How does an antibody grip a surface that mixes long, positively charged side chains with small polar groups, aromatic rings and exposed backbone? This is the problem posed by a site of strands and loops on a DUF427 domain-containing protein from Alphaproteobacteria. All structures here are computed, and each outcome comes from comparing predicted interfaces, with nothing measured.

The target sequence is: MQGGKQPGPDHPITLEPTNSKVIVRIGSTIVAESSDALLLRETSHQPVFYIPRSDVMMDCLKRSATRTHCPYKGDASYFSVDGGTKDIAWSYVDPFDHMNAIKAYLAFYPDRVDAIETVPM

The starting antibody Fv is: VH: QVQLQQSGPEVVKPGASVKMSCKASGYTFTDAFIHWVRQKPGQGLDWIGYIDTEEGDTDYDEKFKGKATLTSDTSTSTAYMELSSLRSEDTAVYYCARQEARGPEAGGFHYWGQGTLVTVSS VL: DIVMTQSPDSLAVSLGERVTMNCKSSQSILNEVNHHQMLAWYQQKPGQSPKLLIYWGSDRASGVPDRFSGSGSGTDFTLTISSVQAEDVAVYYCQQSLIDTTFGGGTKLEIK

The two are predicted to dock like this:
């Protein structure tokens, strides 16, 4: 999507490949497992793994009504566990062009899942 | 422009069901969720639930589970709400509203239907 | 469940006066993904559908006069009308959208 504010010294955003497999668990269920996650760092916020949608068990999730807008990334959609915990993940389905690397990727709230684990490759 | 046109008023007896409609125009129906809101006479706004008009998934406030059923028909760009087992305390105006899906105002209810009055009377 | 409590229940003021009304949530409604306060304000004039005034706590919706302003964070929010006009007679509702959606009970504004 065109537009959006460009990251810069006053609001840095970086994306790097991981050297690890990222595993997201809810109870005994692995809801995401990826060797292709990107690590996003933004300003002084905690780093966030963005996981390719193809590596997420999307059948376990449903879209919620929650929507937010980031001036740098675009419009975020949110996902809940079907029949369970609400808004455990978010995604930028059509981000601004400078954020295309995370297009349709999912990120998970660490405190709304049972684990986000990394395994060295 | 964007418009939500709701069906006309209903007068029904206790125990009946009613199904009302909310016809959307001026945008792509599957791009935005439709919410439903109750307003009893002289009272405030009570959120009922929403429907994902693309995927058909619904969510309800707990007090409306089993009372309200939300559906939609993408071929006619119409959302529906059915209320069952009506009682006198269900007398209210029922609104549909479109959730803004994009931009700085995402998540807000910018467009509302005119409301459907349901009167439950013996 | 997040409970939204508005105060006062009603106000009566003279034209041109400054008005404030309050909305309190039972827990923080900050979205931690993008740091927005998930609070909106709606105006409902007699016989009409609600109209969005303020989103994300403080941002005016398109077409809303600049005499309307929102402020606050966390659990405590305020709507201010800097100089009340006759067309501002309405009930004002706050709404949280962090977890599903919940409206406050409303504040009725009247002109003396």
């Amino acid at each position: 999507m065109q537009g959006g504010k460009q990251p810069g010294p006053d609001h840095p955003i970086t994306l790097e490949p991981t050297n690890s497999k990222v595993i997201v668990r809810i109870g005994s269920t692995i809801v995401a497992e990826s060797s292709d996650a990107l690590l996003l760092r933004e300003t002084s916020h905690q780093p966030v793994f963005y996981i390719p949608r193809s590596d997420v068990m999307m059948d376990c999730l449903k879209r919620s009504a929650t929507r937010t807008h980031c001036p740098y990334k675009g419009d975020a959609s949110y996902f809940s566990v079907d029949g369970g915990t609400k808004d455990i993940a978010w995604s930028y389905v059509d981000p601004f062009d400078h954020m295309n690397a995370i297009k349709a990727y999912l990120a998970f709230y660490p405190d709304r899942v049972d684990a986000i684990e990394t395994v060295p490759m | 422009q964007v418009q939500l046109q709701q069906s006309g008023p209903e007068v029904v007896k206790p125990g009946a069901s009613v199904k009302m409609s909310c016809k959307a125009s001026g945008y792509t129906f599957t791009d935005a969720f439709i919410h439903w809101v109750r307003q009893k006479p002289g009272q405030g706004l009570d959120w009922i639930g929403y429907i994902d008009t693309e995927e058909g998934d619904t969510d309800y406030d707990e007090k409306f589970k089993g009372k309200a059923t939300l559906t939609s028909d993408t071929s006619t760009s119409t959302a529906y709400m059915e209320l069952s087992s009506l009682r006198s305390e269900d007398t209210a105006v029922y609104y549909c509203a479109r959730q803004e899906a994009r931009g700085p105002e995402a998540g807000g209810f910018h467009y509302w239907g005119q409301g459907t009055l349901v009167t439950v009377s013996s | 469940d997040i409970v939204m409590t508005q105060s006062p229940d009603s106000l009566a003021v003279s034209l041109g006066e400054r008005v404030t009304m309050n909305c309190k949530s039972s827990q923080s409604i900050l979205n931690e993904v993008n740091h927005h306060q998930m609070l909106a304000w709606y105006q409902q004039k007699p016989g009409q559908s609600p109209k969005l005034l303020i989103y994300w706590g403080s941002d005016r919706a398109s077409g809303v006069p600049d005499r309307f302003s929102g402020s606050g964070s966390g659990t405590d929010f305020t709507l201010t009308i800097s100089s009340v006009q006759a067309e501002d007679v309405a009930v004002y509702y706050c709404q949280q959208s962090l977890i599903d959606t919940t409206f406050g009970g409303g504040t009725k504004l009247e002109i003396k």

H: and L: mark the antibody's heavy and light chains, and unprefixed residues belong to the target. Numbering is sequential along each chain. Every mutant is compared with the parent sequence, the best design up to that point.

What does H:A101I do in CDR-H3? The modelled interaction gets stronger. Alanine only grazes Arg67 and Asp75, whereas isoleucine rests against Arg67, probably using the nonpolar stem of the arginine. This mutant becomes the parent sequence.

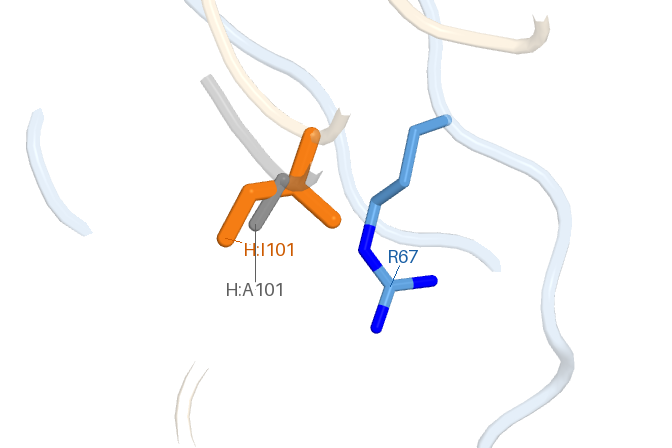
H:A101I beside Arg67, with the old side chain gray, the new one orange and target residues blue. Dashes in these pictures mark polar contacts in a single prediction; the text counts only contacts that most of the models share.

How does L:V33F in CDR-L1 fare together with L:S97M in CDR-L3? The mutant ranks far worse and is dropped. L:Val33 sits against Tyr78, Trp90 and Tyr109, while L:Ser97 just reaches Thr66. The mutant has no reliable predicted placement, so crowding by either larger side chain is only a guess.

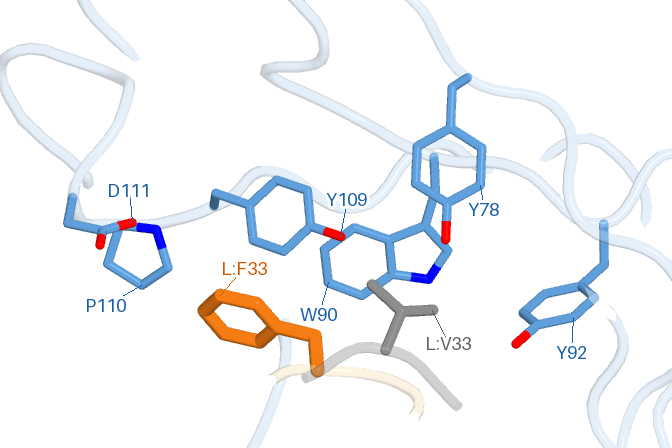
L:V33F with Tyr78, Trp90, Tyr92 and Tyr109.

What follows from H:D52S and H:E55Q in CDR-H2? The modelled interaction gets much weaker, so the parent sequence stays. Both new residues hydrogen-bond to Arg63, but the salt bridges from H:Asp52 and H:Glu54 vanish, as does H:Phe33's packing on Arg63 and Ser64. Neutral partners seem a poor replacement for charge pairing here.

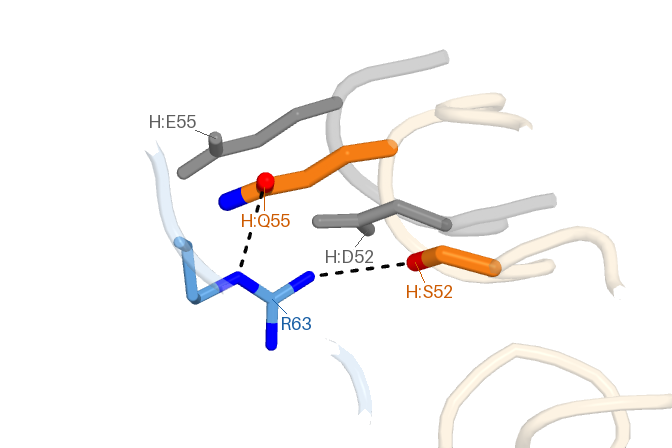
H:D52S and H:E55Q near Arg63.

Does H:E100N in CDR-H3 matter? The ranking hardly moves, and the substitution is not kept. Glutamate and asparagine both merely brush Arg67, which suggests this charge contributes little. H:Glu54 gains some packing on Arg63, to no evident benefit.

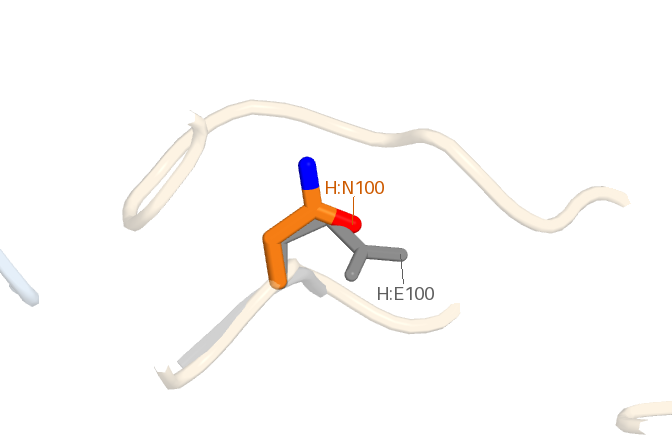
H:E100N, with no target residue close enough to be drawn.

What about H:E55Y in CDR-H2 with L:N34D in CDR-L1? The pair ranks better and is carried forward. Tyrosine lies against Arg63, which glutamate scarcely reached. Aspartate keeps asparagine's hydrogen bond to the His69 backbone and its contact with Cys70, and adds hydrogen bonds to Thr68 and Tyr92. H:Ile101 gains a backbone hydrogen bond to Arg67, though other CDR-H3 contacts lapse. A ring suits arginine and a carboxylate suits hydroxyl groups, so either substitution could be responsible.

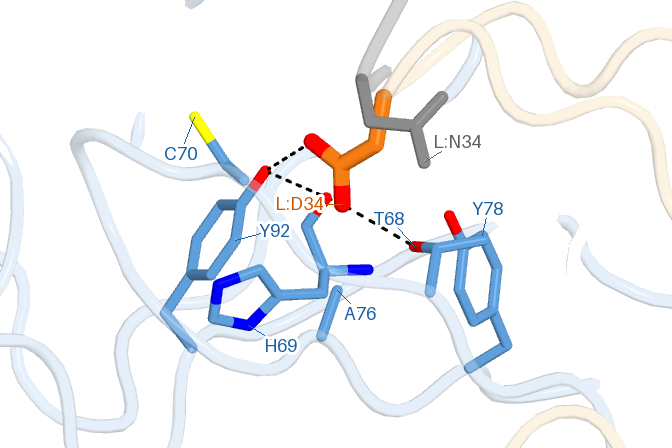
L:N34D among Thr68, His69, Cys70 and Tyr92.

What happens when H:I101A in CDR-H3 accompanies L:H35Y in CDR-L1? The mutant ranks about level, and neither is adopted. Alanine retains the backbone hydrogen bond to Arg67 but loses the packing. Tyrosine presses on His45, which histidine only skimmed, and hydrogen-bonds to the Ser44 backbone. A gain may be offsetting a loss.

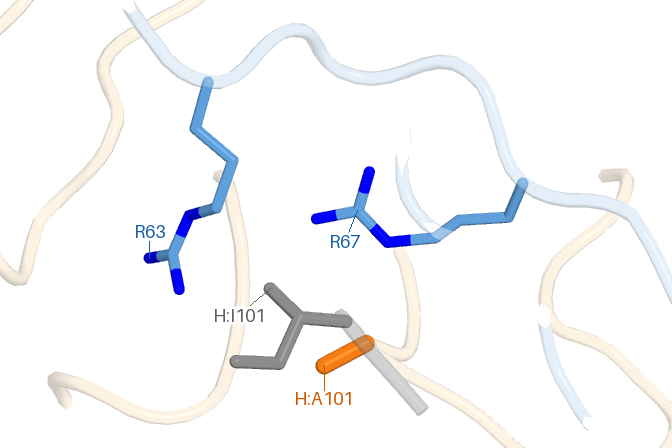
H:I101A with Arg63 and Arg67.

How does H:D57N in CDR-H2 compare? The modelled interaction is essentially unchanged, leaving the parent sequence in place. Both side chains lean on Lys62, and asparagine adds a hydrogen bond to the Arg63 backbone. The aspartate forms no salt bridge, which may be why its charge is dispensable.

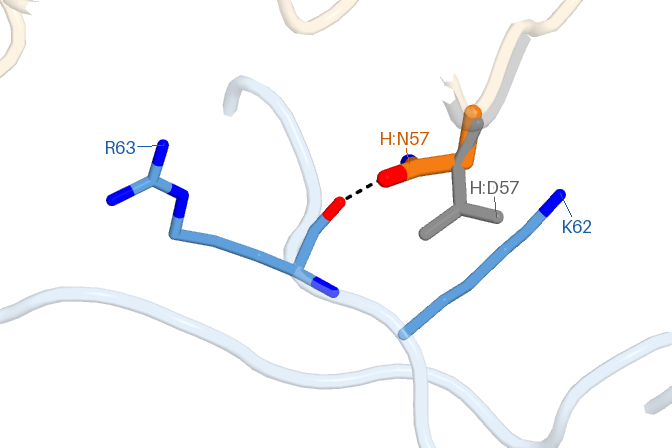
H:D57N beside Lys62 and Arg63.

What comes of H:E105D and H:A106S in CDR-H3, plus L:H36L in CDR-L1? The modelled interaction gets stronger, and all three enter the parent sequence. H:105 has no lasting target contact either way, and serine touches Arg67 as alanine did. Leucine keeps histidine's packing on Thr68 and His69 while giving up a hydrogen bond to the His69 backbone. These contacts do not explain the gain.

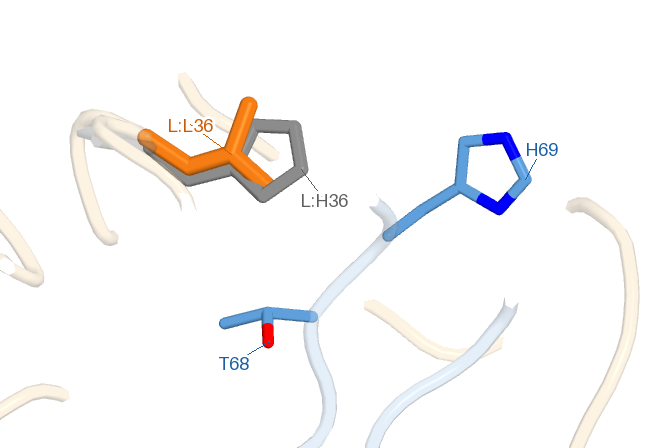
L:H36L against Thr68 and His69.

Where do H:Y50E and H:D52L in CDR-H2, with H:S106D in CDR-H3, lead? This mutant ranks far worse and is discarded. In the parent sequence, H:Tyr50 covers Ser64 and Ala65, H:Asp52 pairs with Arg63, and H:Ser106 touches Arg67. No dependable complex is predicted for the mutant. Losing both a ring and a salt bridge is a plausible cause.

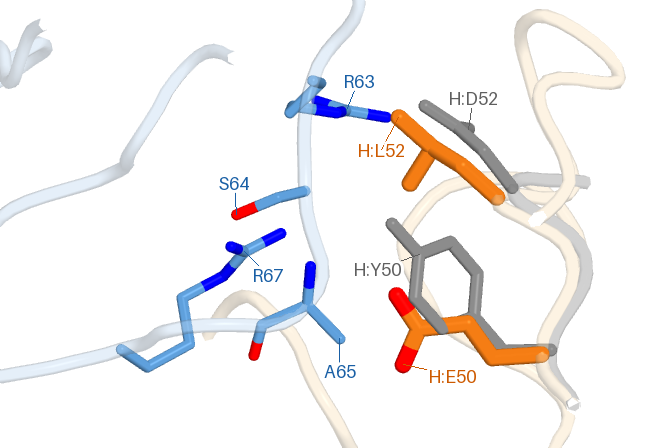
H:Y50E and H:D52L laid onto the earlier design's pose, with Arg63, Ser64, Ala65 and Arg67.

What is the effect of L:D34W and L:L36Y in CDR-L1? The modelled interaction weakens sharply, and both are rejected. Tryptophan reaches Lys73 and Trp90 and hydrogen-bonds to Thr68 and Tyr78, but lacks aspartate's bonds to Tyr92 and the His69 backbone. Tyrosine keeps leucine's packing and bonds to that backbone itself. Meanwhile L:Val33 leaves Tyr78 and L:His35 leaves His45, suggesting that the added bulk displaces the loop.

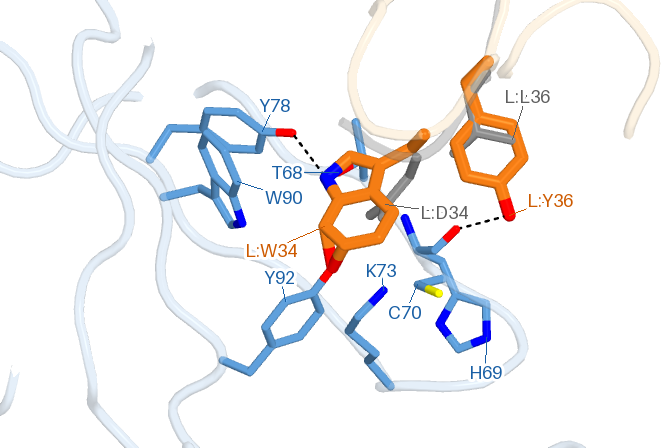
L:D34W and L:L36Y with Thr68, His69, Tyr78, Trp90 and Tyr92.

Do H:I34M in CDR-H1 and H:E100N and H:F109L in CDR-H3 change anything? The ranking stays much the same, as does the parent sequence. H:34 and H:109 make no persistent target contact before or after, and H:100 still only grazes Arg67. A new hydrogen bond from H:Tyr50 to the Ala65 backbone brings no clear advantage.

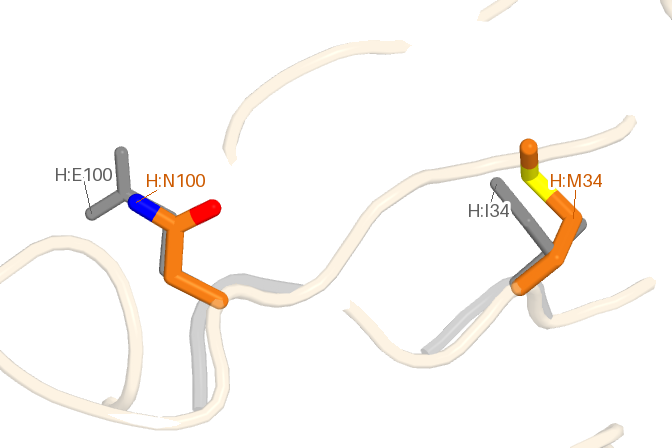
H:E100N and H:I34M, with no target residue near enough to be drawn.

And if H:E100N comes with L:N31I and L:M38A in CDR-L1? The mutant ranks much worse and is set aside. Isoleucine touches Thr68 and Tyr78 but cannot keep asparagine's hydrogen bond to Tyr78, and alanine loses methionine's contact with Thr68. Several CDR-H3 contacts with Arg67 also go. Since H:E100N was neutral alone, the light-chain pair is the likelier cause.

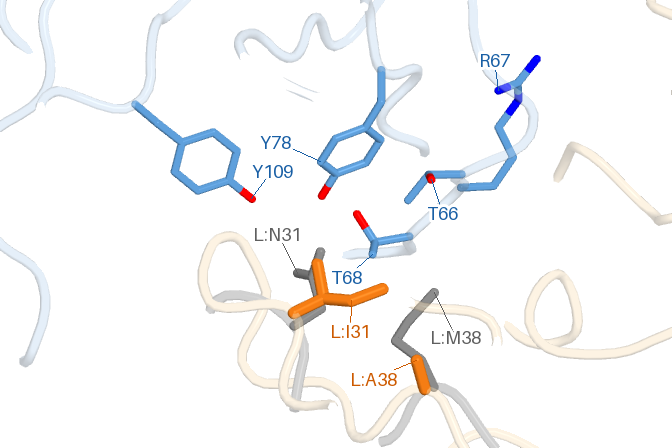
L:N31I and L:M38A near Thr68 and Tyr78.

How do H:Y55F and H:D57G in CDR-H2 combine with H:R102E in CDR-H3? The modelled interaction holds about steady, and none is retained. Phenylalanine lies on Arg63 as tyrosine did, so the hydroxyl looks optional. Glycine gives up the Lys62 contact. Where arginine barely reached Asp75 and Asp94, glutamate brings a like charge close to both, apparently without a net penalty.

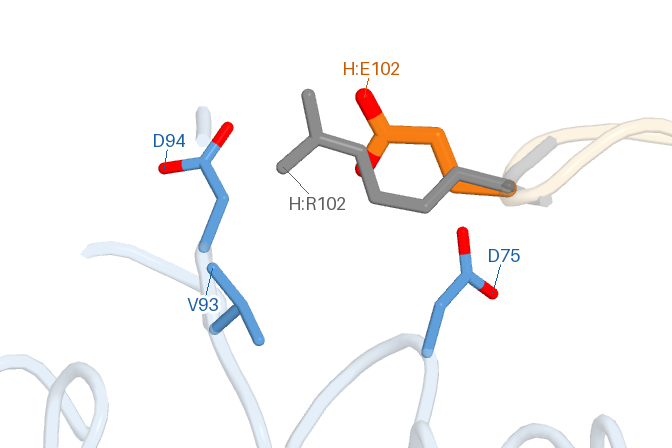
H:R102E near Asp75, Val93 and Asp94.

What results from H:F33Y in CDR-H1, L:D34S in CDR-L1 and L:D100F in CDR-L3? The modelled interaction gets far weaker, so the parent sequence stands. Tyrosine keeps phenylalanine's contact with Ala65 but not with Arg63 or Ser64. Serine touches only Thr68 and makes none of aspartate's hydrogen bonds. L:Phe100 meets Lys86 but cannot form the salt bridge. With three anchors eroded together, no single one can be blamed.

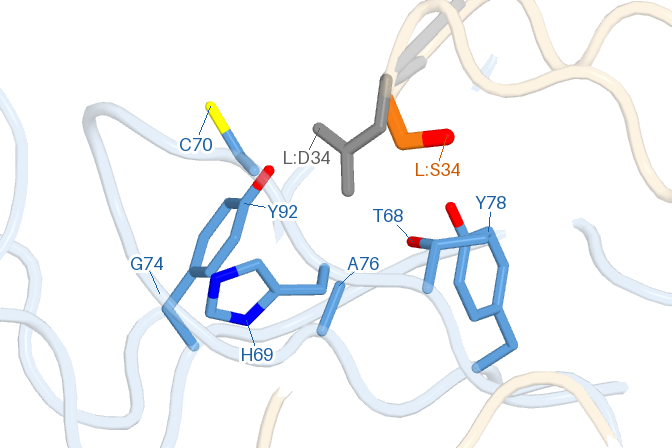
L:D34S with Thr68, His69, Cys70 and Tyr92.

How do H:T58Q in CDR-H2 and L:V33E in CDR-L1 turn out? The mutant ranks worse and is not kept. H:58 holds its hydrogen bond to Lys62, which uses the antibody backbone. Glutamate gains a salt bridge with Lys73 and hydrogen bonds to Trp90 and Tyr92, but abandons valine's packing on Tyr78 and Tyr109 and approaches the like-charged Glu42. L:Asp34 also loses its bond to the His69 backbone. The new polar contacts apparently fail to repay these costs.

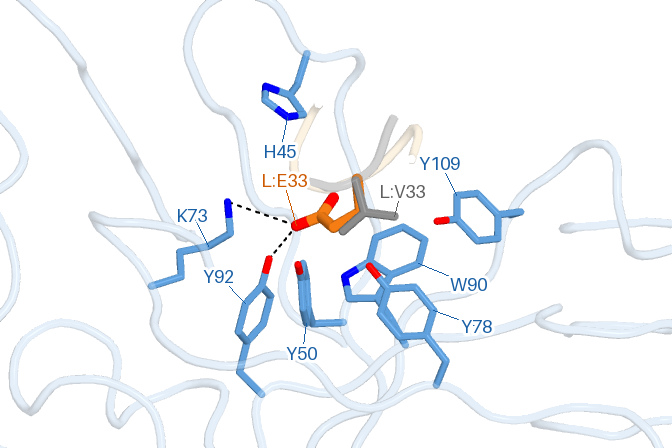
L:V33E with Lys73, Tyr78, Trp90, Tyr92 and Tyr109.

The best design overall carries H:E55Y, H:A101I, H:E105D, H:A106S, L:N34D and L:H36L. It ranks far better than the start, with a confidently predicted interface.

Its sequence is: VH: QVQLQQSGPEVVKPGASVKMSCKASGYTFTDAFIHWVRQKPGQGLDWIGYIDTEYGDTDYDEKFKGKATLTSDTSTSTAYMELSSLRSEDTAVYYCARQEIRGPDSGGFHYWGQGTLVTVSS VL: DIVMTQSPDSLAVSLGERVTMNCKSSQSILNEVDHLQMLAWYQQKPGQSPKLLIYWGSDRASGVPDRFSGSGSGTDFTLTISSVQAEDVAVYYCQQSLIDTTFGGGTKLEIK

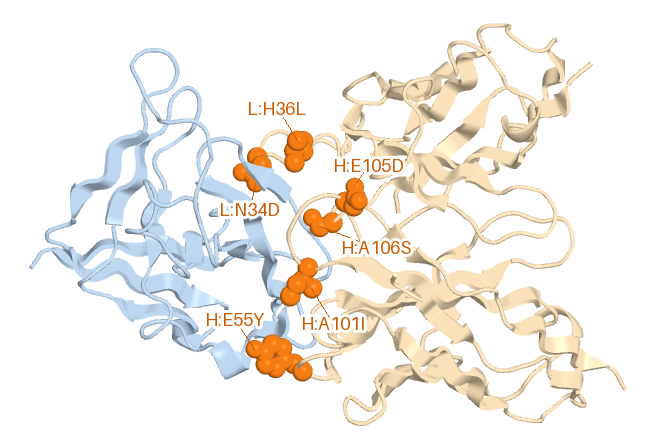
The final complex, with the target pale blue, the binder pale orange and side chains that differ from the start as orange spheres.

The predictions favor meeting the target's basic residues with both charge and packing. Arg63 takes carboxylates at H:52 and H:54 and rings at H:33 and H:55, Lys86 takes aspartates at H:59 and L:100, and Arg67 takes isoleucine at H:101. H:Tyr50 covers Ser64 and Ala65. In CDR-L1 they favor compact valine at L:33 against the aromatic cluster, asparagine at L:31 for Tyr78, aspartate at L:34 for Thr68, His69 and Tyr92, and nonpolar residues at L:36 and L:38. H:57 and H:100 appear tolerant. Although mostly inferred from combined substitutions, the changes to avoid are removing the salt bridges, putting bulk or charge at L:33, and replacing the hydrogen-bonding side chains at L:31 and L:34.